Interviewer: The site on this HIRAN domain-containing protein from Streptosporangiaceae features a tyrosine on a strand near the N-terminus. These are the starting sequences.

Target: MHVEYSAVKLRGAKYQGDLARYVKAGSEVELVREPDNPYDSDAVRVLAVVPSQGEIPVSIGYLAKGAASRVARDMDAGRTFRGVFVGGGVDATPYVVVLAAGEGEDLKLTRLKHR

Binder: SKEIEKKLAKMFARFEKELKKNGASEAWIDAFYGVKKYLTKLMKEQPNKEEAYEFIKDVMEEVVDIIIEEAEEAQ

Modelled complex:
Amino acid sequence: MHVEYSAVKLRGAKYQGDLARYVKAGSEVELVREPDNPYDSDAVRVLAVVPSQGEIPVSIGYLAKGAASRVARDMDAGRTFRGVFVGGGVDATPYVVVLAAGEGEDLKLTRLKHR
Amino acid sequence: SKEIEKKLAKMFARFEKELKKNGASEAWIDAFYGVKKYLTKLMKEQPNKEEAYEFIKDVMEEVVDIIIEEAEEAQ
Repeated sequence: MHVEYSAVKLRGAKYQGDLARYVKAGSEVELVREPDNPYDSDAVRVLAVVPSQGEIPVSIGYLAKGAASRVARDMDAGRTFRGVFVGGGVDATPYVVVLAAGEGEDLKLTRLKHR
Repeated sequence: SKEIEKKLAKMFARFEKELKKNGASEAWIDAFYGVKKYLTKLMKEQPNKEEAYEFIKDVMEEVVDIIIEEAEEAQ
């Protein structure tokens, strides 16, 4: 499996209580497919540990629609992904760096072509 | 290896200098350090260090570009 990356904007954070504002950059996030989302069948939800909310990851938003479609398609095909949070403070647009290999898998760091 | 670690250090130093030159906030520079720490940890687990270096370089280039774009919008 090739390791794939993409920096994707986080969207919908304000509908999740703006919790993304408190996520530390470099923290791993969980990516969860949401095929029954009434607004976007390609939705990929982002969960992160927010210290004030305990130890269980909470929803902080969704991957931006354009990039989410490819990630969603690959997830539906059985591919695993990891995410890393990137944000420059409370007023900055948050991003997720998406890595196309699951935790505990041997990552063969191979350059992937972006589309 | 020691050669790859030296290449990484030079790469990160160059990126940090570029971020500061382009007016990145302290919060964004802290974000750069967070991603650097994550990817450095990931690299230690990779069997092919040269491929890991190239991967980290590509990811960090994208992260640096994002931060510089954000800094330009804040001006």

How does the binder meet that tyrosine?

Designer: Its third helix surrounds target Y5 with F55, D58, V59 and E62, while its second lies along target V84 to G88. Every structure here is modeled, so each effect on binding is a prediction, not a measurement. Each variant is compared with the parent, the best design so far.

Interviewer: How does A31G+V59F+E62D alter the interaction?

Designer: It is predicted to be greatly diminished. G31 only grazes the target. F59 reaches beyond target Y5 to V97 and L99, but the shorter D62 trades a hydrogen bond to the target's A7 backbone for one to Y5. Binder A27 also leaves target G88, so extra hydrophobic contact comes with losses elsewhere.

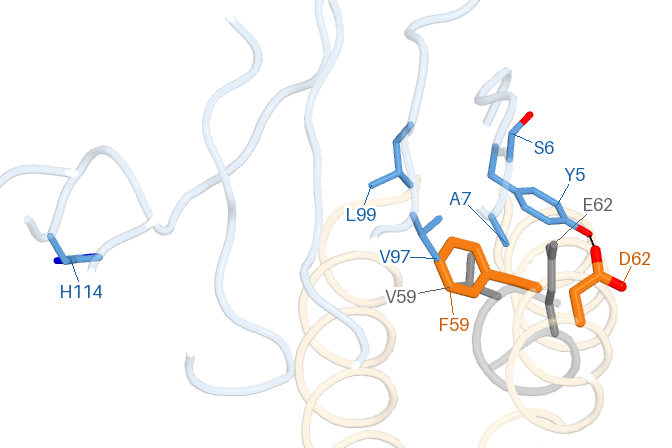
V59F and E62D near target Y5, A7, V97 and L99, with old side chains gray, new ones orange and target residues blue. Each close-up shows one of several predicted models, with close polar atoms joined by dashes; the text counts only contacts that most of the models share.

Interviewer: If we introduce S25T+A31K+V35P+E51D, should the binder improve?

Designer: No, expect a steep decline, with no reliable bound structure. In the parent, V35 rests on target V86, and A31 sits near target A25 and G87. Proline may disrupt the second helix and lysine may crowd the interface, though neither is tested alone.

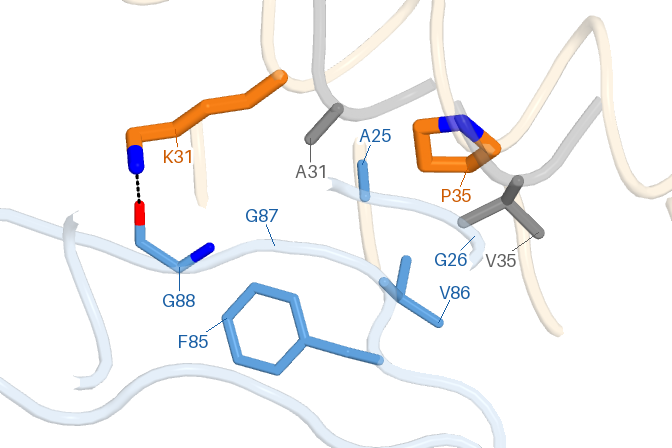
A31K and V35P near target A25, V86 and G87.

Interviewer: Is W28Y+E51S+F55L worth synthesizing for tighter binding?

Designer: No, it is predicted to bind worse. Binder W28 covers target V86, G87, G88 and A92; tyrosine keeps only A92, adding a bond to the T93 backbone. L55 leaves target V3, Y5 and L99 for L109 and T110. Position 51 stays unengaged. Smaller side chains probably cover these surfaces less well.

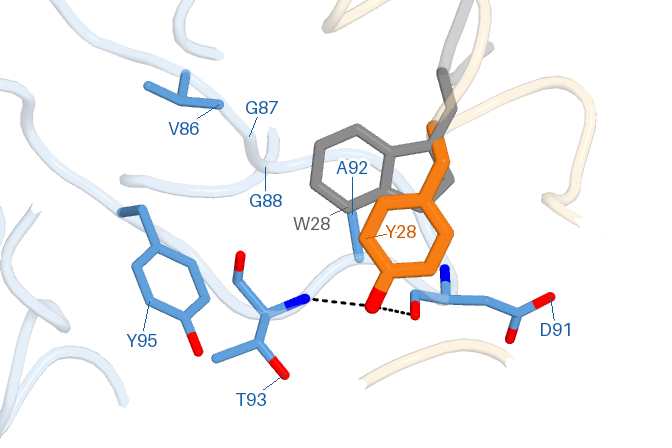
W28Y beside target V86, G87, G88, A92 and T93.

Interviewer: What does K41R+E45K do to the interaction?

Designer: It is predicted to be enhanced, and this becomes the parent. Neither second-helix position touches the target consistently, before or after, so contacts don't explain the gain. The added positive charge might contribute.

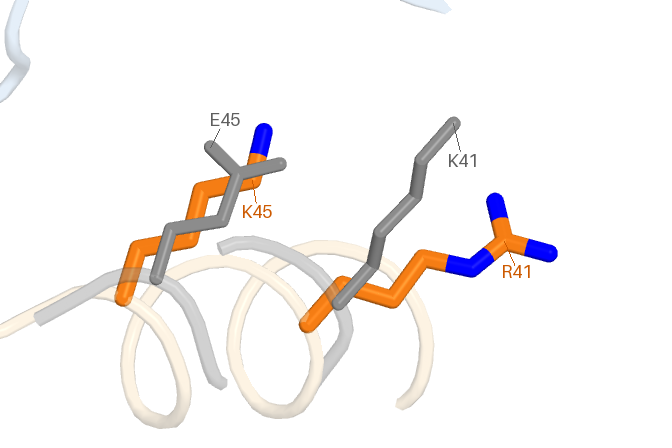
E45K and K41R, with no target residue close enough to draw.

Interviewer: Should we expect G34M+E54Y to improve the binder?

Designer: No, expect a large decline. G34, in the second helix, skims target A25 and G26, while methionine presses against K24 and A25, possibly hindering a close approach. In the third helix, Y54 loses the backbone hydrogen bond E54 makes with target R111.

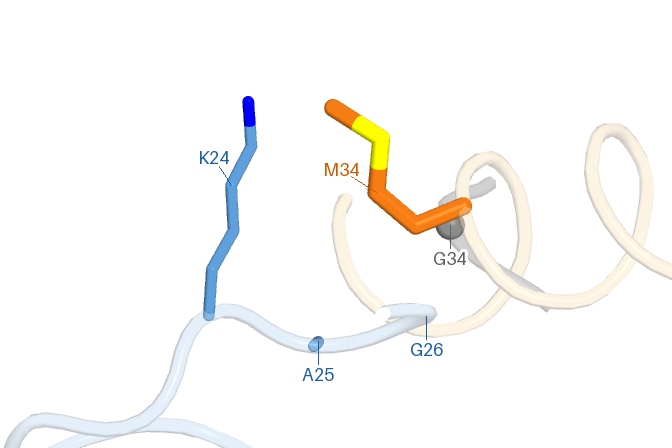
G34M beside target K24, A25 and G26.

Interviewer: Is V35F+E54D worth making?

Designer: No, the prediction is much weaker binding. F35 spreads from target V86 onto V84, F85 and V97, but binder W28 loses V86 and binder Y38 loses target E28. The ring may displace its neighbors. D54 also gives up the bond with target R111.

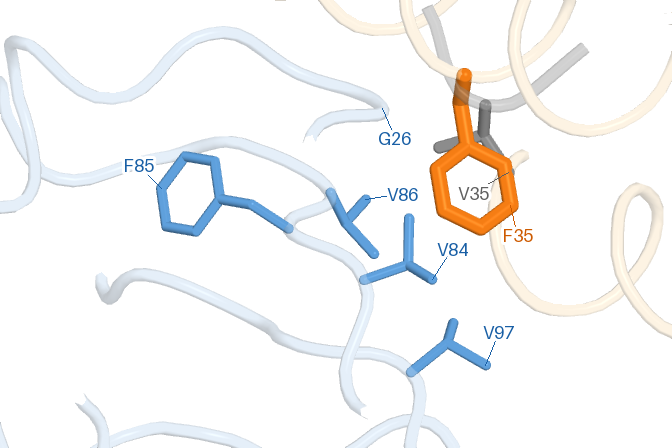
V35F against target V84, F85, V86 and V97.

Interviewer: How does K21A+A31S+V59I+E62N affect the interaction?

Designer: It is predicted to be essentially unaltered. S31's hydroxyl bonds to the target's V86 backbone, and N62 keeps the A7 backbone bond while adding one to S6. However, I59 exchanges target Y5 and L99 for V97, and binder W28 slips off V86 and A92. Position 21 makes no contact. Gains and losses may cancel.

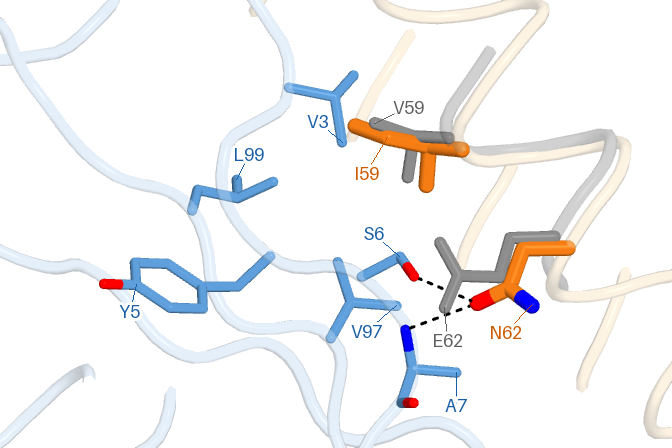
V59I and E62N near target Y5, S6, A7, V97 and L99.

Interviewer: Would E51Q+E54Y improve the binder?

Designer: No, expect a decline. E51 only brushes target L109, and Q51 settles against T110, but Y54 retains just a glancing contact with target R111 in place of the hydrogen bond. Removing negative charge near an arginine may be costly.

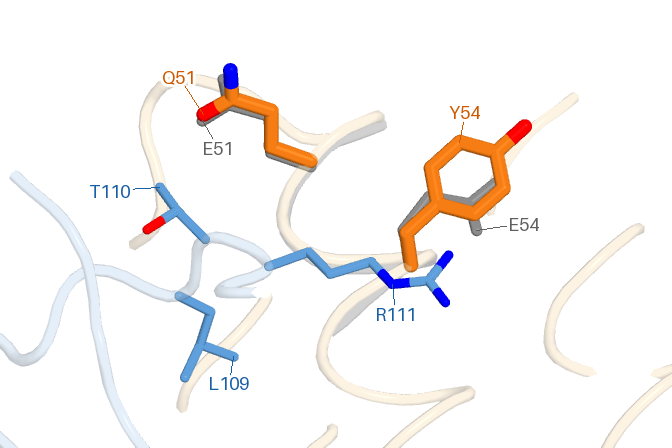
E51Q and E54Y near target L109, T110 and R111.

Interviewer: Does A27T+L42V+E54D+E62K merit synthesis?

Designer: No, it probably binds worse, going by the model. T27 keeps target G88, and V42 adds target L109 to L107. K62 lies on target Y5 and A7 without the backbone bond, and D54 again loses R111. That last loss recurs with every replacement of E54, which suggests it matters.

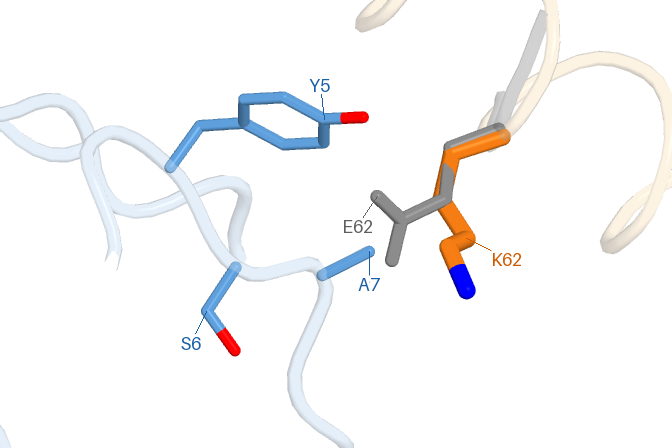
E62K beside target Y5, S6 and A7.

Interviewer: How does A31V+L42I+F55Y change the interaction?

Designer: It is predicted to be sharply diminished, and no dependable docking emerges. The parent has A31 close to target G87, L42 on L107, and F55 on Y5, L99 and L109. Valine and isoleucine branch near the backbone and might fit the second helix poorly, but there are no new contacts to check.

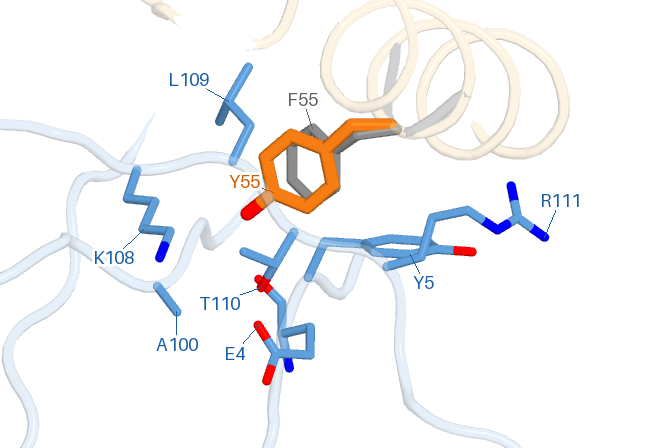
F55Y near target Y5, A100 and L109, with the variant laid onto the parent's pose.

Interviewer: If we introduce A31S+L39F+F55Y+E62K, should the binder improve?

Designer: Yes, improvement is expected, and this is the new parent. S31 bonds to the target's V86 backbone, and F39 rests on target L99, which leucine hardly reaches. Y55 leaves target Y5 but lies against L99 and L109 to R111, bonding to the A100 backbone. K62 trades target A7 for S6, and binder Y38 gains a bond to target E28. Credit can't be divided, but F55Y and E62K evidently work in some combinations.

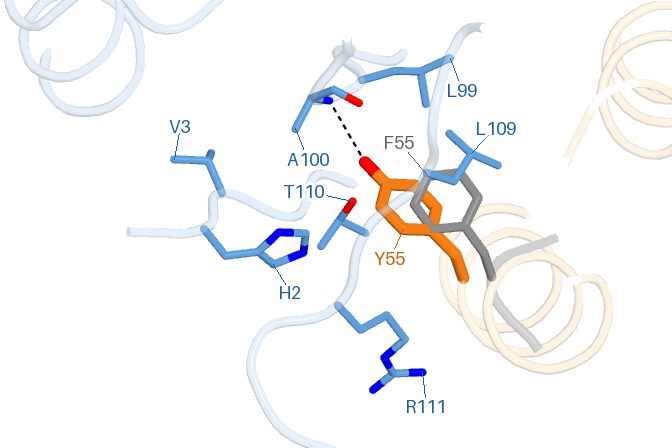
F55Y among target L99, A100, L109, T110 and R111.

Interviewer: Is Y55F+E73K worth synthesizing?

Designer: Probably not; predicted binding looks unchanged. F55 loses the bond to target A100 but regains Y5 and keeps L99 and L109, so the hydroxyl seems dispensable. Position 73, previously out of contact, now puts a positive charge near target K9, with no evident net cost.

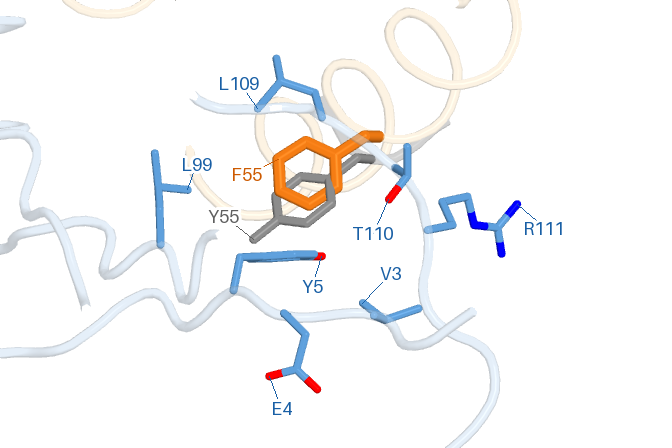
Y55F among target Y5, L99, L109 and T110.

Interviewer: What does Y38I+V59S+K62Y do to the interaction?

Designer: It is predicted to be diminished. I38 keeps target V84 and L99 but loses G26 and E28, having no hydroxyl to offer the carboxylate. Small, polar S59 abandons target V97, while Y62 stays on S6. The binder shifts, and its S31 and V35 both lose target V86.

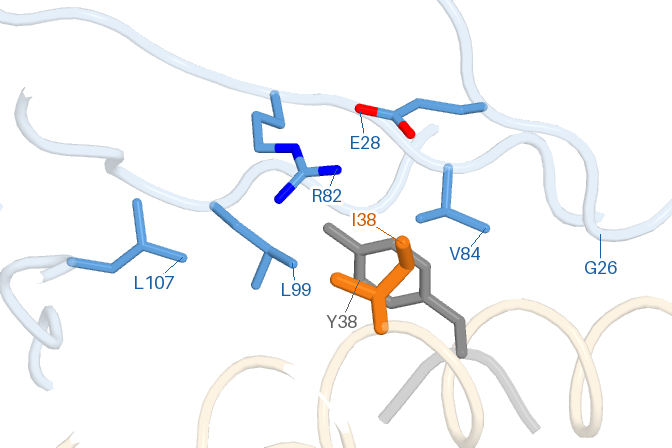
Y38I near target G26, E28, V84 and L99.

Interviewer: Should E51A+Y55F improve the binder?

Designer: No, expect no meaningful change. A51 gives up E51's bond to the target's R111 backbone, and F55 gives up the A100 bond while covering target Y5, L99 and L109. Again, the ring appears to matter more than these bonds.

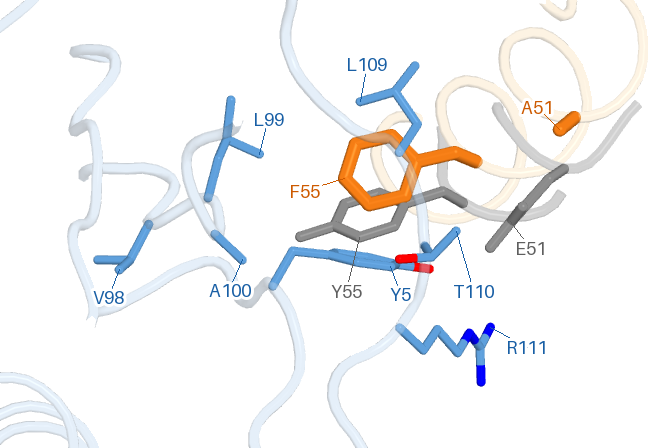
Y55F and E51A near target Y5, L99, A100, L109 and R111.

Interviewer: Is E51D+I66L a candidate for synthesis?

Designer: No, weaker binding is predicted. D51 loses the target R111 bond, and L66, in the third helix, keeps target Y95 but loses A7. Binder S31 and V35 also disengage from target V86. Since the previous variant tolerates losing that R111 bond, altered packing is the likelier cause.

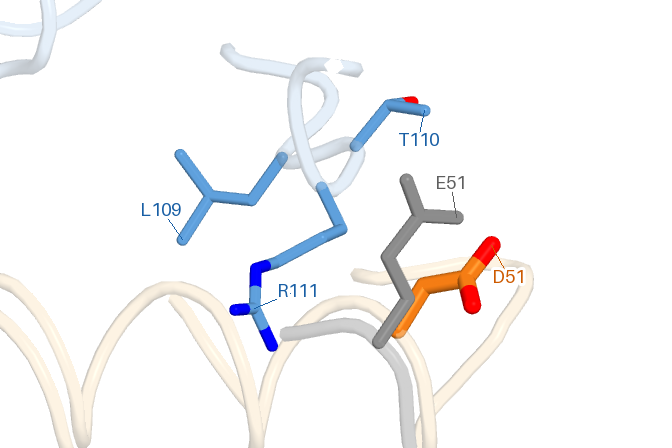
E51D beside target L109, T110 and R111.

Interviewer: How does Y38G+Y55M alter the interaction?

Designer: It is predicted to be greatly diminished. G38 keeps only a faint touch on target G26, and M55 holds only target L109. The binder moves, and its D58 loses a salt bridge to target R111. Removing both rings probably strips away too much buried surface, and glycine can destabilize a helix.

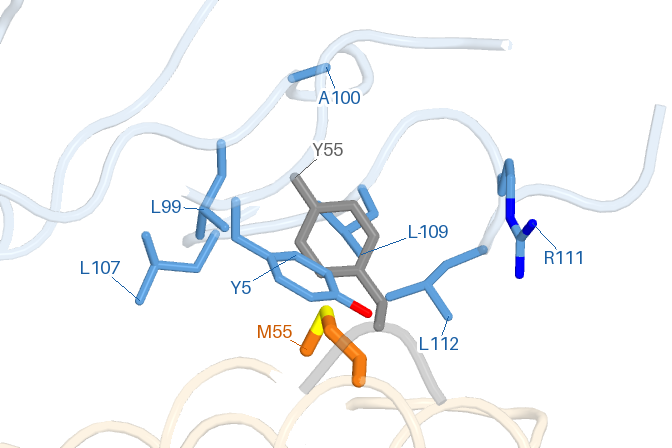
Y55M near target Y5, L99, A100, L109 and R111.

Interviewer: With Y38F+L42M+E70G, should we expect improvement?

Designer: No, expect a decline. F38 keeps target V84 and L99 but swaps G26 and E28 for R82 and L107. M42 loses target L109, and G70 cannot make E70's bond to target Y95. The missing polar anchors may be responsible, though neither loss is isolated.

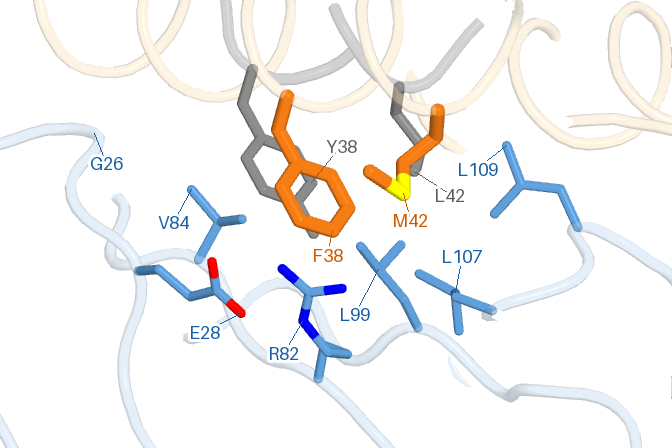
Y38F and L42M near target E28, R82, V84, L107 and L109.

Interviewer: Is L19V+S31D+K62D worth synthesizing?

Designer: Yes, likely worth it: predicted binding improves, making this the parent. D31 gives up the target V86 bond, nestles against A25 and G87, and bonds to the G88 backbone, where a carboxylate can accept an amide hydrogen. D62 moves from target S6 to Y5, and binder Y55 and D58 gain bonds with target E4 and Y5, respectively. V19, in the first helix, stays out of contact. The changes share the credit.

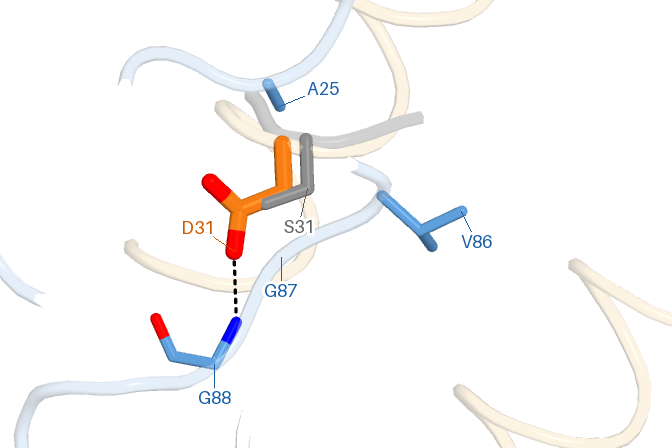
S31D beside target A25, V86, G87 and G88.

Interviewer: What does D31H+Y38L+I66V do to the interaction?

Designer: It is predicted to be severely diminished, with no trustworthy binding arrangement. The changes remove the side chains that bond to target G88 and E28, and shorten the one resting on Y95. Histidine may also be too bulky beside the target's glycines.

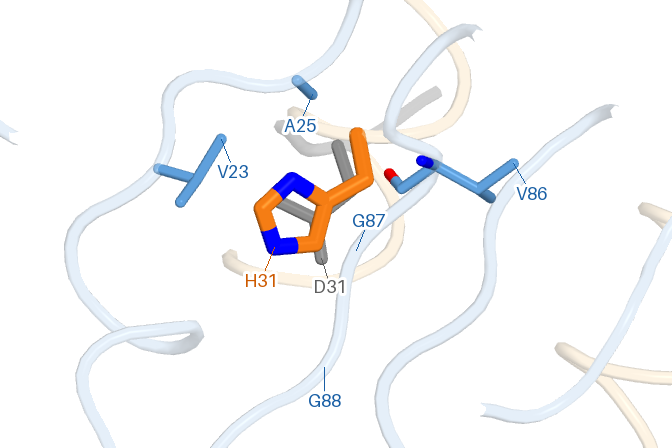
D31H near target A25, G87 and G88.

Interviewer: Which design is best overall?

Designer: The last parent, which carries L19V+A31D+L39F+K41R+E45K+F55Y+E62D relative to the start. It is predicted to bind far better, with a confidently modeled interface in which its K45 now touches target D106.

Final binder: SKEIEKKLAKMFARFEKEVKKNGASEAWIDDFYGVKKYFTRLMKKQPNKEEAYEYIKDVMEDVVDIIIEEAEEAQ

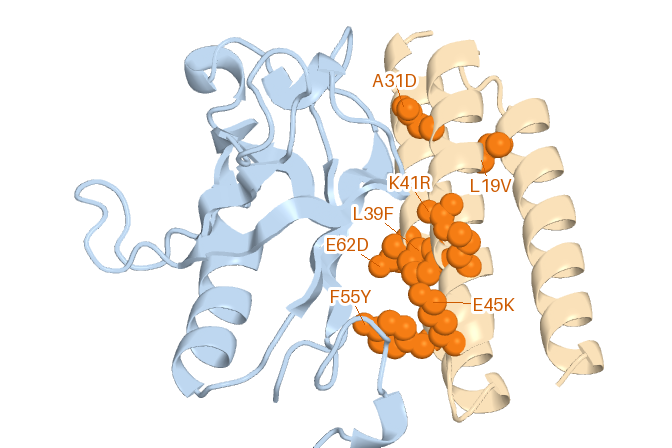
The final complex, with the target pale blue, the binder pale orange and side chains that differ from the start as orange spheres.

Interviewer: So what does this target want from a binder?

Designer: The predictions favor two helices laid across its strands, though grouped changes make each preference an inference. On the second helix, they favor W28 over target V86 to G88, a small hydrogen-bonding residue such as aspartate or serine at 31, and compact V35 on V86. Binder Y38 covers target V84 and bonds to E28, while hydrophobic F39 and L42 meet target L99 and L107.

On the third helix, they favor tyrosine or phenylalanine at 55 against target Y5, L99 and L109, with E54 retained and V59 on the hydrophobic patch. Binder D58 and D62 lie against target Y5, although the preference at 62 depends on context. Binder I66 and E70 hold target Y95.

The predictions disfavor bulk at binder positions 31, 34 and 35, proline within the second helix, nonaromatic residues at 55, and any of the tested replacements for Y38.